A nanobody against a Chryseobacterium TlpA family protein

A tryptophan on a helix, beside a stretch of β-strand, marks the site addressed here on a TlpA disulfide reductase family protein from an unclassified Chryseobacterium. The structures were modelled, and every effect on binding was a computational judgement of the predicted interface, with nothing measured.

Target (possibly one domain of the protein): MKLSEIIKKNKYTMLDFWASWCMPCRAEFPNQRKAYEQYHQKGFEIYAVSLDDTMKSWLKALEKENTPWYNLVDVKGMKGNSTNSYGVNSIPATFLITQNGTIIASGDELRGNGLRKILKNLFK

Starting nanobody: QVQLQESGGGLVQPGGSLRLSCAASGSKGVPSIMGWYRQDPGKGRELVALIESPGITDYAGSVKGRFTISRDNAKNTVYLEMSSLKPEDTAVYYCNAIDRIGPSLFQAFWGQGTQVTVSS

The two are predicted to dock like this:
Amino acid sequence: MKLSEIIKKNKYTMLDFWASWCMPCRAEFPNQRKAYEQYHQKGFEIYAVSLDDTMKSWLKALEKENTPWYNLVDVKGMKGNSTNSYGVNSIPATFLITQNGTIIASGDELRGNGLRKILKNLFK
Amino acid sequence: QVQLQESGGGLVQPGGSLRLSCAASGSKGVPSIMGWYRQDPGKGRELVALIESPGITDYAGSVKGRFTISRDNAKNTVYLEMSSLKPEDTAVYYCNAIDRIGPSLFQAFWGQGTQVTVSS
């Protein structure tokens, strides 16, 4: 399912650019999982795009992480259309997007407890 | 949107055999990769086998030589032939498909799972 369709179906969508080799990316998955558990049924979705250059590396990471949200890979990595559309030059890169397509938070704002803090205010 | 329907799970004695099937629908063509993962309660999901085409397969070490993955592209179906089954093979088996949704973008899908129980 394309990102634009997911954005329209949810109140808030987090676009997450990561890769199997990105330890800081994977270190955030526990925080992302807690947010997903609390807010997914209220209209929060995660759309995770891996920048791995092989599907094998990506699938091995998914095996270990077992993330419950949308999981995709862009096999062109940083040169793919996904990253170009969002001006991504390095990872981790995250964007919190409203149903209208507006980015309302990104990057460090969404790390640690930041994502759940923002979602708590949005879903009051 | 790809939908996966698994079948063929069940109860079998140690040393026995089962054949799992998974039909994919809703793909614009054949999925690029199909496969099987398994999960015991309280454990992470682990890879069992993947197939892209005949001769392009990958297996978990614990099942190599006992399990054979194959696919029928005309039916959009993946099979897992399991033989010499052991109690350690007891798990929920999830069908997996990797489908192309853009020029370089691929999405992973999993089925609902089918229980395999190996017990005397």

Numbering runs sequentially along each chain, without an antibody scheme. At the start, the binder's CDR3 lay along the target's strand, making backbone hydrogen bonds to Asn71, Val73 and the adjoining Val75, and reached the helix bearing Met55, Trp58 and Leu59. Every mutation below was made in the binder, on the current lead.

1. D58E and D99E lengthened two acidic side chains. Asp58 in CDR2 had grazed target Lys56, and Asp99 in CDR3 had no lasting contact. The variant ranked better and became the current lead. Glu58 still only brushed the lysine and Glu99 found no partner, so the contacts did not explain the gain.

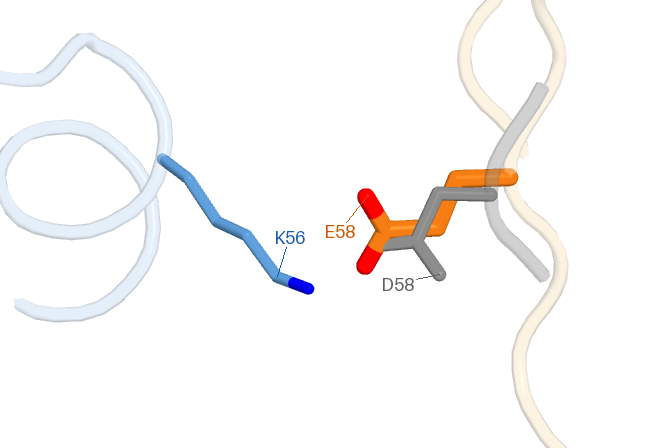
D58E near target Lys56, with the old side chain gray, the new one orange and target residues blue. Only one of the repeated predictions is pictured each time, with dashes for its possible hydrogen bonds; some don't hold up in repeat predictions, and the text doesn't count them.

2. L105F and Q107F put two aromatic rings in CDR3. Leu105 had rested on target Leu72 and Asp74, while Gln107 touched Leu72 and hydrogen-bonded to the Met1 backbone. The calculation strongly disfavored the pair. Phe105 added target Ser82, and Phe107 traded the hydrogen bond for packing against Tyr47 and Tyr70. The rings may have crowded the strand, though neither was tested alone.

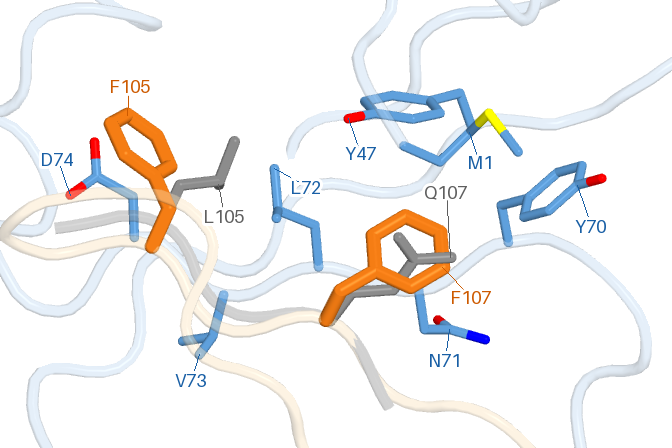
L105F and Q107F around target Met1, Tyr47, Tyr70, Leu72 and Asp74.

3. F106L replaced a ring that lay against target Met55 and Val75, at a position whose backbone paired with Val73. It ranked worse. Leucine kept those contacts and also touched the Val73 side chain, but probably filled this hydrophobic patch less well than the broad, flat phenylalanine.

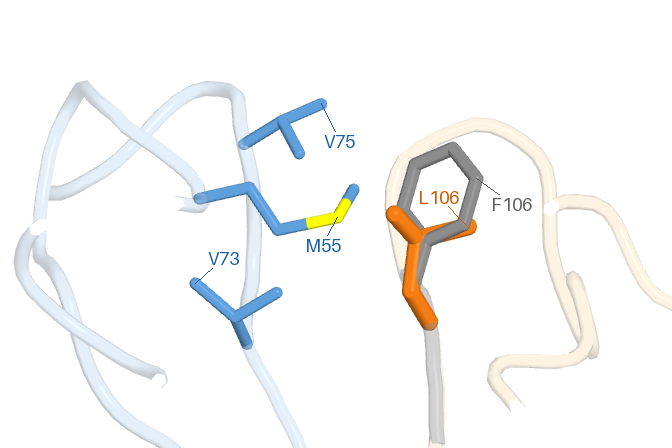
F106L beside target Met55, Val73 and Val75.

4. I98T changed a CDR3 residue packed against target Met55, Trp58 and Leu59. The variant was expected to be a weaker binder. Threonine retained only Trp58, and its hydroxyl was probably a poor match for these nonpolar neighbours.

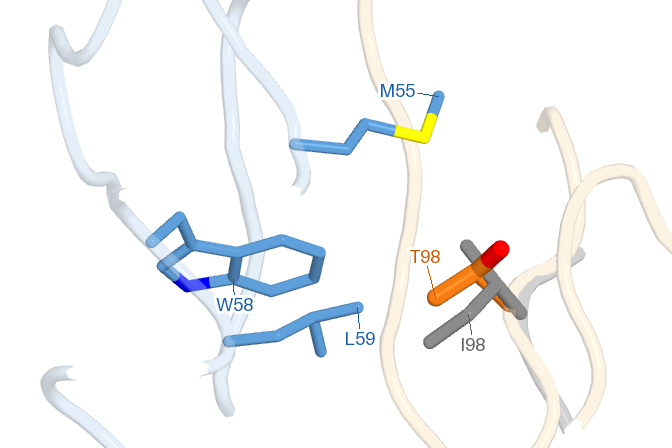
I98T facing target Met55, Trp58 and Leu59.

5. S104R and L105W enlarged adjacent residues. Ser104 had hydrogen-bonded to target Asp74, paired with the Val75 backbone and touched Lys76; Leu105 had covered Leu72 and Asp74. The variant ranked far worse. The model could not place the binder reliably, leaving no contacts to interpret, although losing the serine's short hydrogen-bonding side chain was a plausible cause.

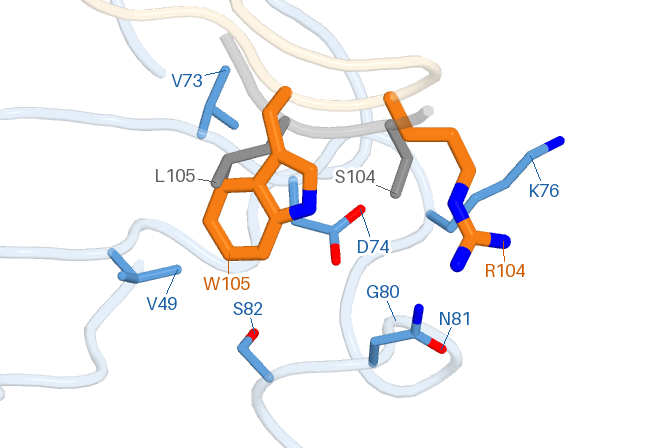
S104R and L105W with target Val49, Asp74, Lys76 and Ser82.

6. I98V trimmed one carbon from the isoleucine lying on target Met55, Trp58 and Leu59. The calculation favored it, and it became the current lead. Valine kept Trp58 and Leu59, while binder Ile33 packed against Met55 and binder Phe106 gained packing on Val73. Threonine is similar in size and had also given Phe106 that contact, so valine's advantage probably lay in being both compact and nonpolar.

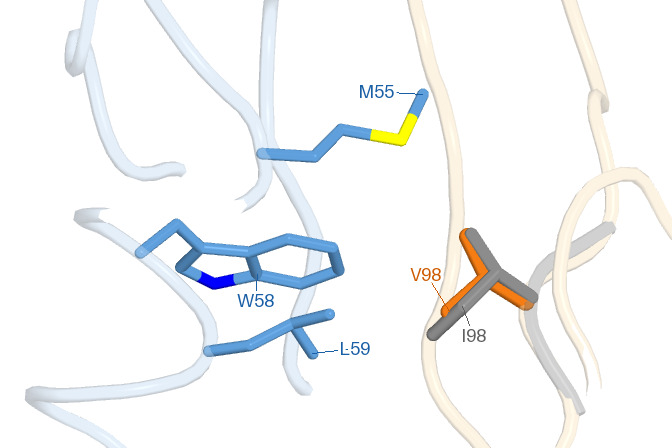
I98V against target Met55, Trp58 and Leu59.

7. P31I altered a CDR1 proline with no stable target contact, and Q107I replaced the glutamine that touched target Leu72 and bonded to the Met1 backbone. This variant was expected to be a stronger binder, and both mutations were carried forward. Ile31 made no steady contact, and Ile107 kept Leu72 without the hydrogen bond. Binder Arg45 gained a hydrogen bond to target Asn66, while binder Ile101 eased off Leu72. A β-branched hydrophobe may have suited the strand pairing at 107, but the credit could not be divided.

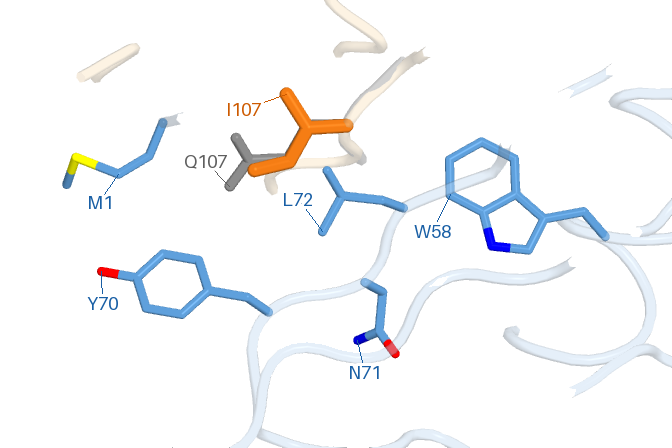
Q107I near target Met1, Tyr70, Asn71 and Leu72.

8. I101Q changed a CDR3 residue that only skimmed target Met1, Lys2, Tyr47 and Leu72, and S104F removed the hydroxyl bonded to Asp74. The pair ranked worse. Gln101 hydrogen-bonded to the Met1 backbone. Phe104 kept the backbone pairing and lay on Val75 and Lys76, but lost the bond to Asp74. Either mutation could have been responsible.

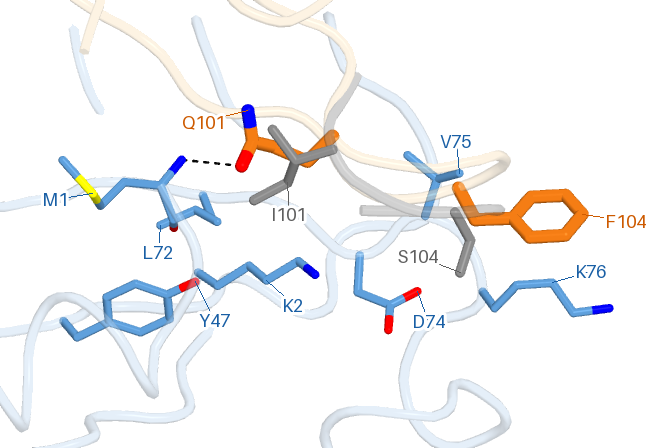
I101Q and S104F with target Met1, Leu72, Asp74, Val75 and Lys76.

9. S104I again replaced the partner of target Asp74, while F106Y added a hydroxyl to the ring resting on Met55, Val73 and Val75. The variant was expected to be a much weaker binder. Both backbone pairings survived, and Tyr106 kept the same neighbours. Ile104 packed on Asp74, Val75 and Lys76 but could not hydrogen-bond to the carboxylate. A hydrophobe against an acid, a hydroxyl in a greasy patch, or both could have accounted for the drop.

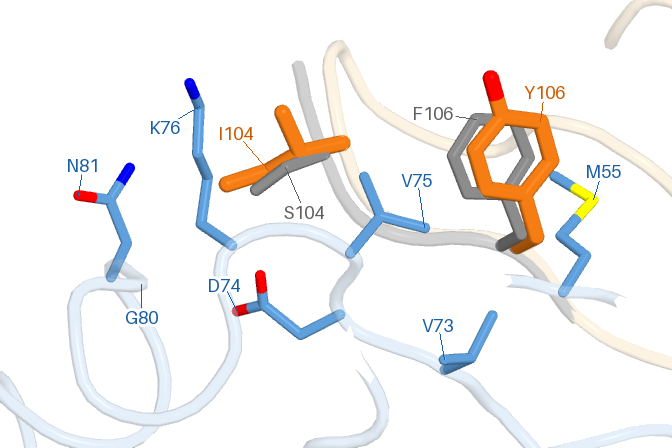
S104I and F106Y among target Met55, Val73, Asp74, Val75 and Lys76.

10. E58W replaced the CDR2 glutamate that grazed target Lys56. It ranked about the same and was not kept. The indole packed on Lys56, and binder framework residues Tyr37, Arg45 and Leu47 picked up contacts with target Leu59 or Asn66. The extra contact brought no predicted benefit, suggesting that position 58 was peripheral.

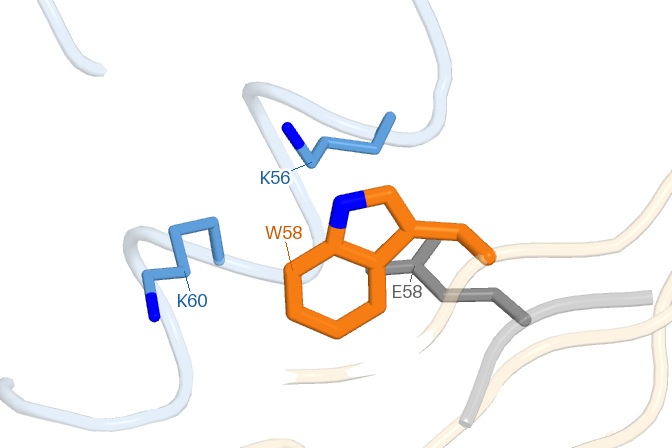
E58W beside target Lys56 and Lys60.

11. I33V shortened the CDR1 side chain resting on target Met55. The calculation was essentially indifferent, and the current lead stood. Valine scarcely reached Met55, and the bond from binder Arg45 to target Asn66 disappeared, so neither contact seemed essential.

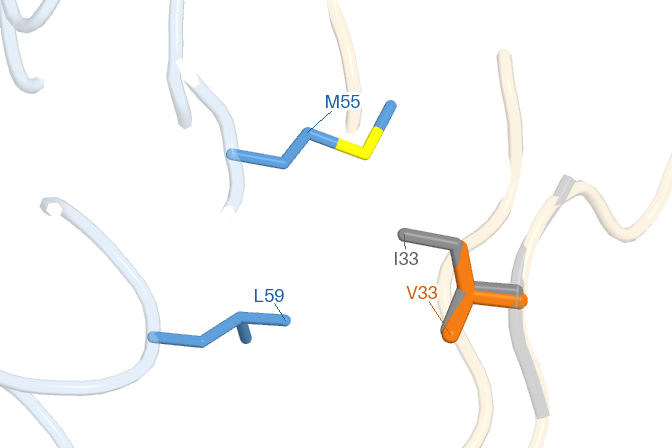
I33V near target Met55 and Leu59.

12. E99W changed a residue without a steady partner, and L105W enlarged the leucine on target Leu72 and Asp74. The variant ranked level with the current lead and was set aside. Trp99 found no partner, while Trp105 extended to target Val49 and Ser82. Position 105 could evidently hold a large ring, which cast suspicion on S104R in variant 5 and, less directly, on Q107F in variant 2, although the backgrounds differed.

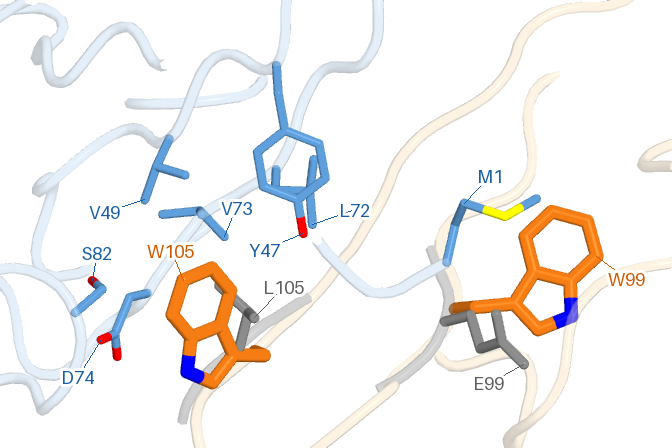
E99W and L105W, with target Val49, Leu72, Asp74 and Ser82.

13. I101Q returned, at the residue that skimmed the target's N-terminus, together with A108Q. Ala108 had packed on target Trp58 and paired with the Asn71 backbone. The calculation disfavored the variant. Gln108 kept both contacts and Gln101 again bonded to Met1, but binder Arg45 lost target Asn66 and binder Trp110 lost Leu62. The longer residue at 108 may have nudged the framework away, though I101Q, shared with variant 8, could also have been the cause.

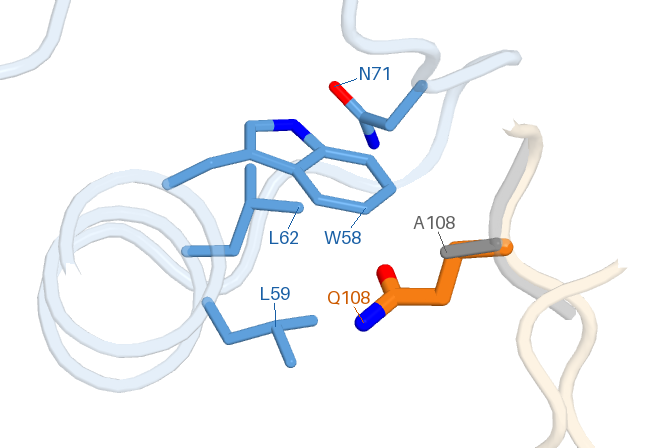
A108Q beside target Trp58, Leu59, Leu62 and Asn71.

14. V98W enlarged the valine on target Trp58 and Leu59, and S104E replaced the serine bonded to Asp74. The variant ranked far worse, and no dependable binding geometry emerged. Tryptophan may have been too large for a position where valine had beaten isoleucine, and glutamate may have been repelled by Asp74.

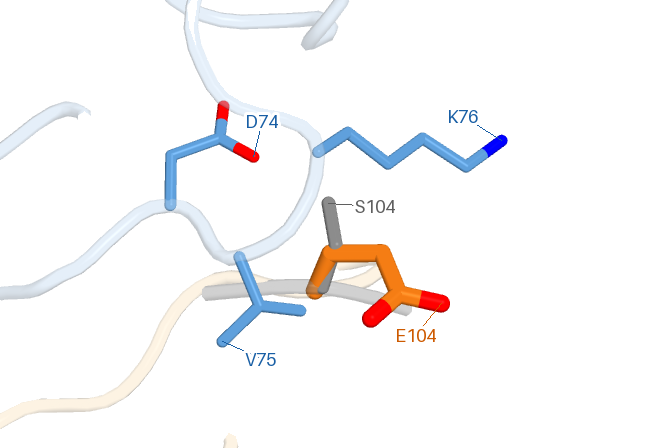
S104E with target Asp74, Val75 and Lys76.

15. K28P changed a CDR1 lysine with no persistent target contact, and L105M replaced the leucine over target Leu72 and Asp74. The ranking hardly moved, so neither was adopted. Pro28 made no steady contact and Met105 touched the same residues as leucine, consistent with a tolerant position.

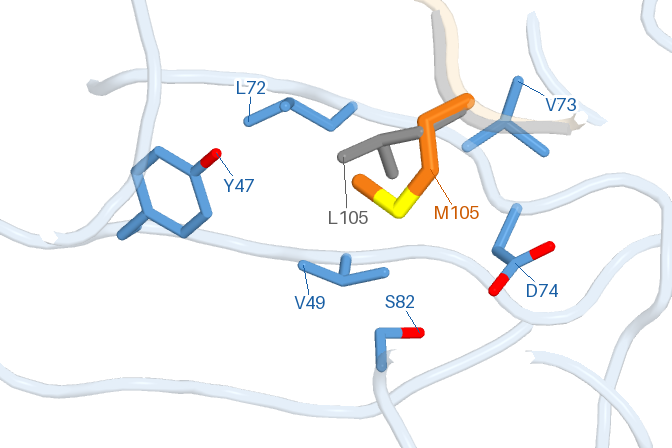
L105M near target Val49, Leu72, Asp74 and Ser82.

The best design was variant 7, carrying P31I, D58E, I98V, D99E and Q107I. It ranked far better than the start, and its interface was predicted with confidence.

Final nanobody: QVQLQESGGGLVQPGGSLRLSCAASGSKGVISIMGWYRQDPGKGRELVALIESPGITEYAGSVKGRFTISRDNAKNTVYLEMSSLKPEDTAVYYCNAVERIGPSLFIAFWGQGTQVTVSS

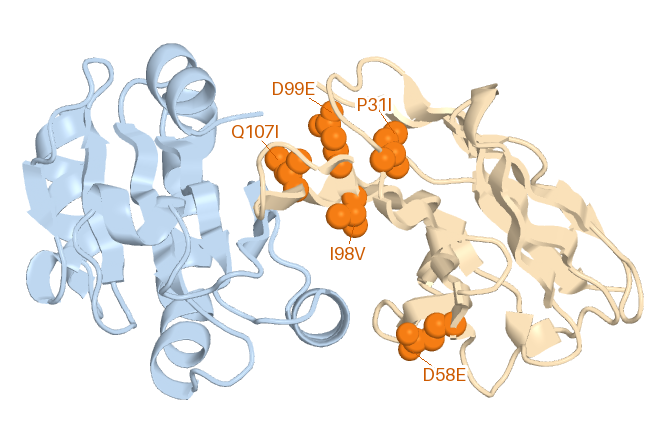
The final complex, with the target pale blue, the binder pale orange and side chains that differ from the start as orange spheres.

The predictions favored a CDR3 whose residues 104, 106 and 108 paired with the backbone of target Val75, Val73 and Asn71. Against the target's hydrophobic helix face, they preferred a compact, nonpolar valine at binder 98, on Trp58 and Leu59, and phenylalanine over leucine at 106, on Met55 and the two valines. Serine at 104 supplied a hydrogen bond to target Asp74, and every variant replacing it ranked lower, though always with a second mutation. With the same caveat, the calculation favored isoleucine at 107 on target Leu72 and keeping alanine at 108 against Trp58. Position 105 accepted several hydrophobic side chains, and 33 and 58 tolerated the changes tried. The predictions argued against a polar residue at 98 and, more tentatively, against bulk at 98 or 107, tyrosine at 106, glutamine at 101, and anything large or charged at 104.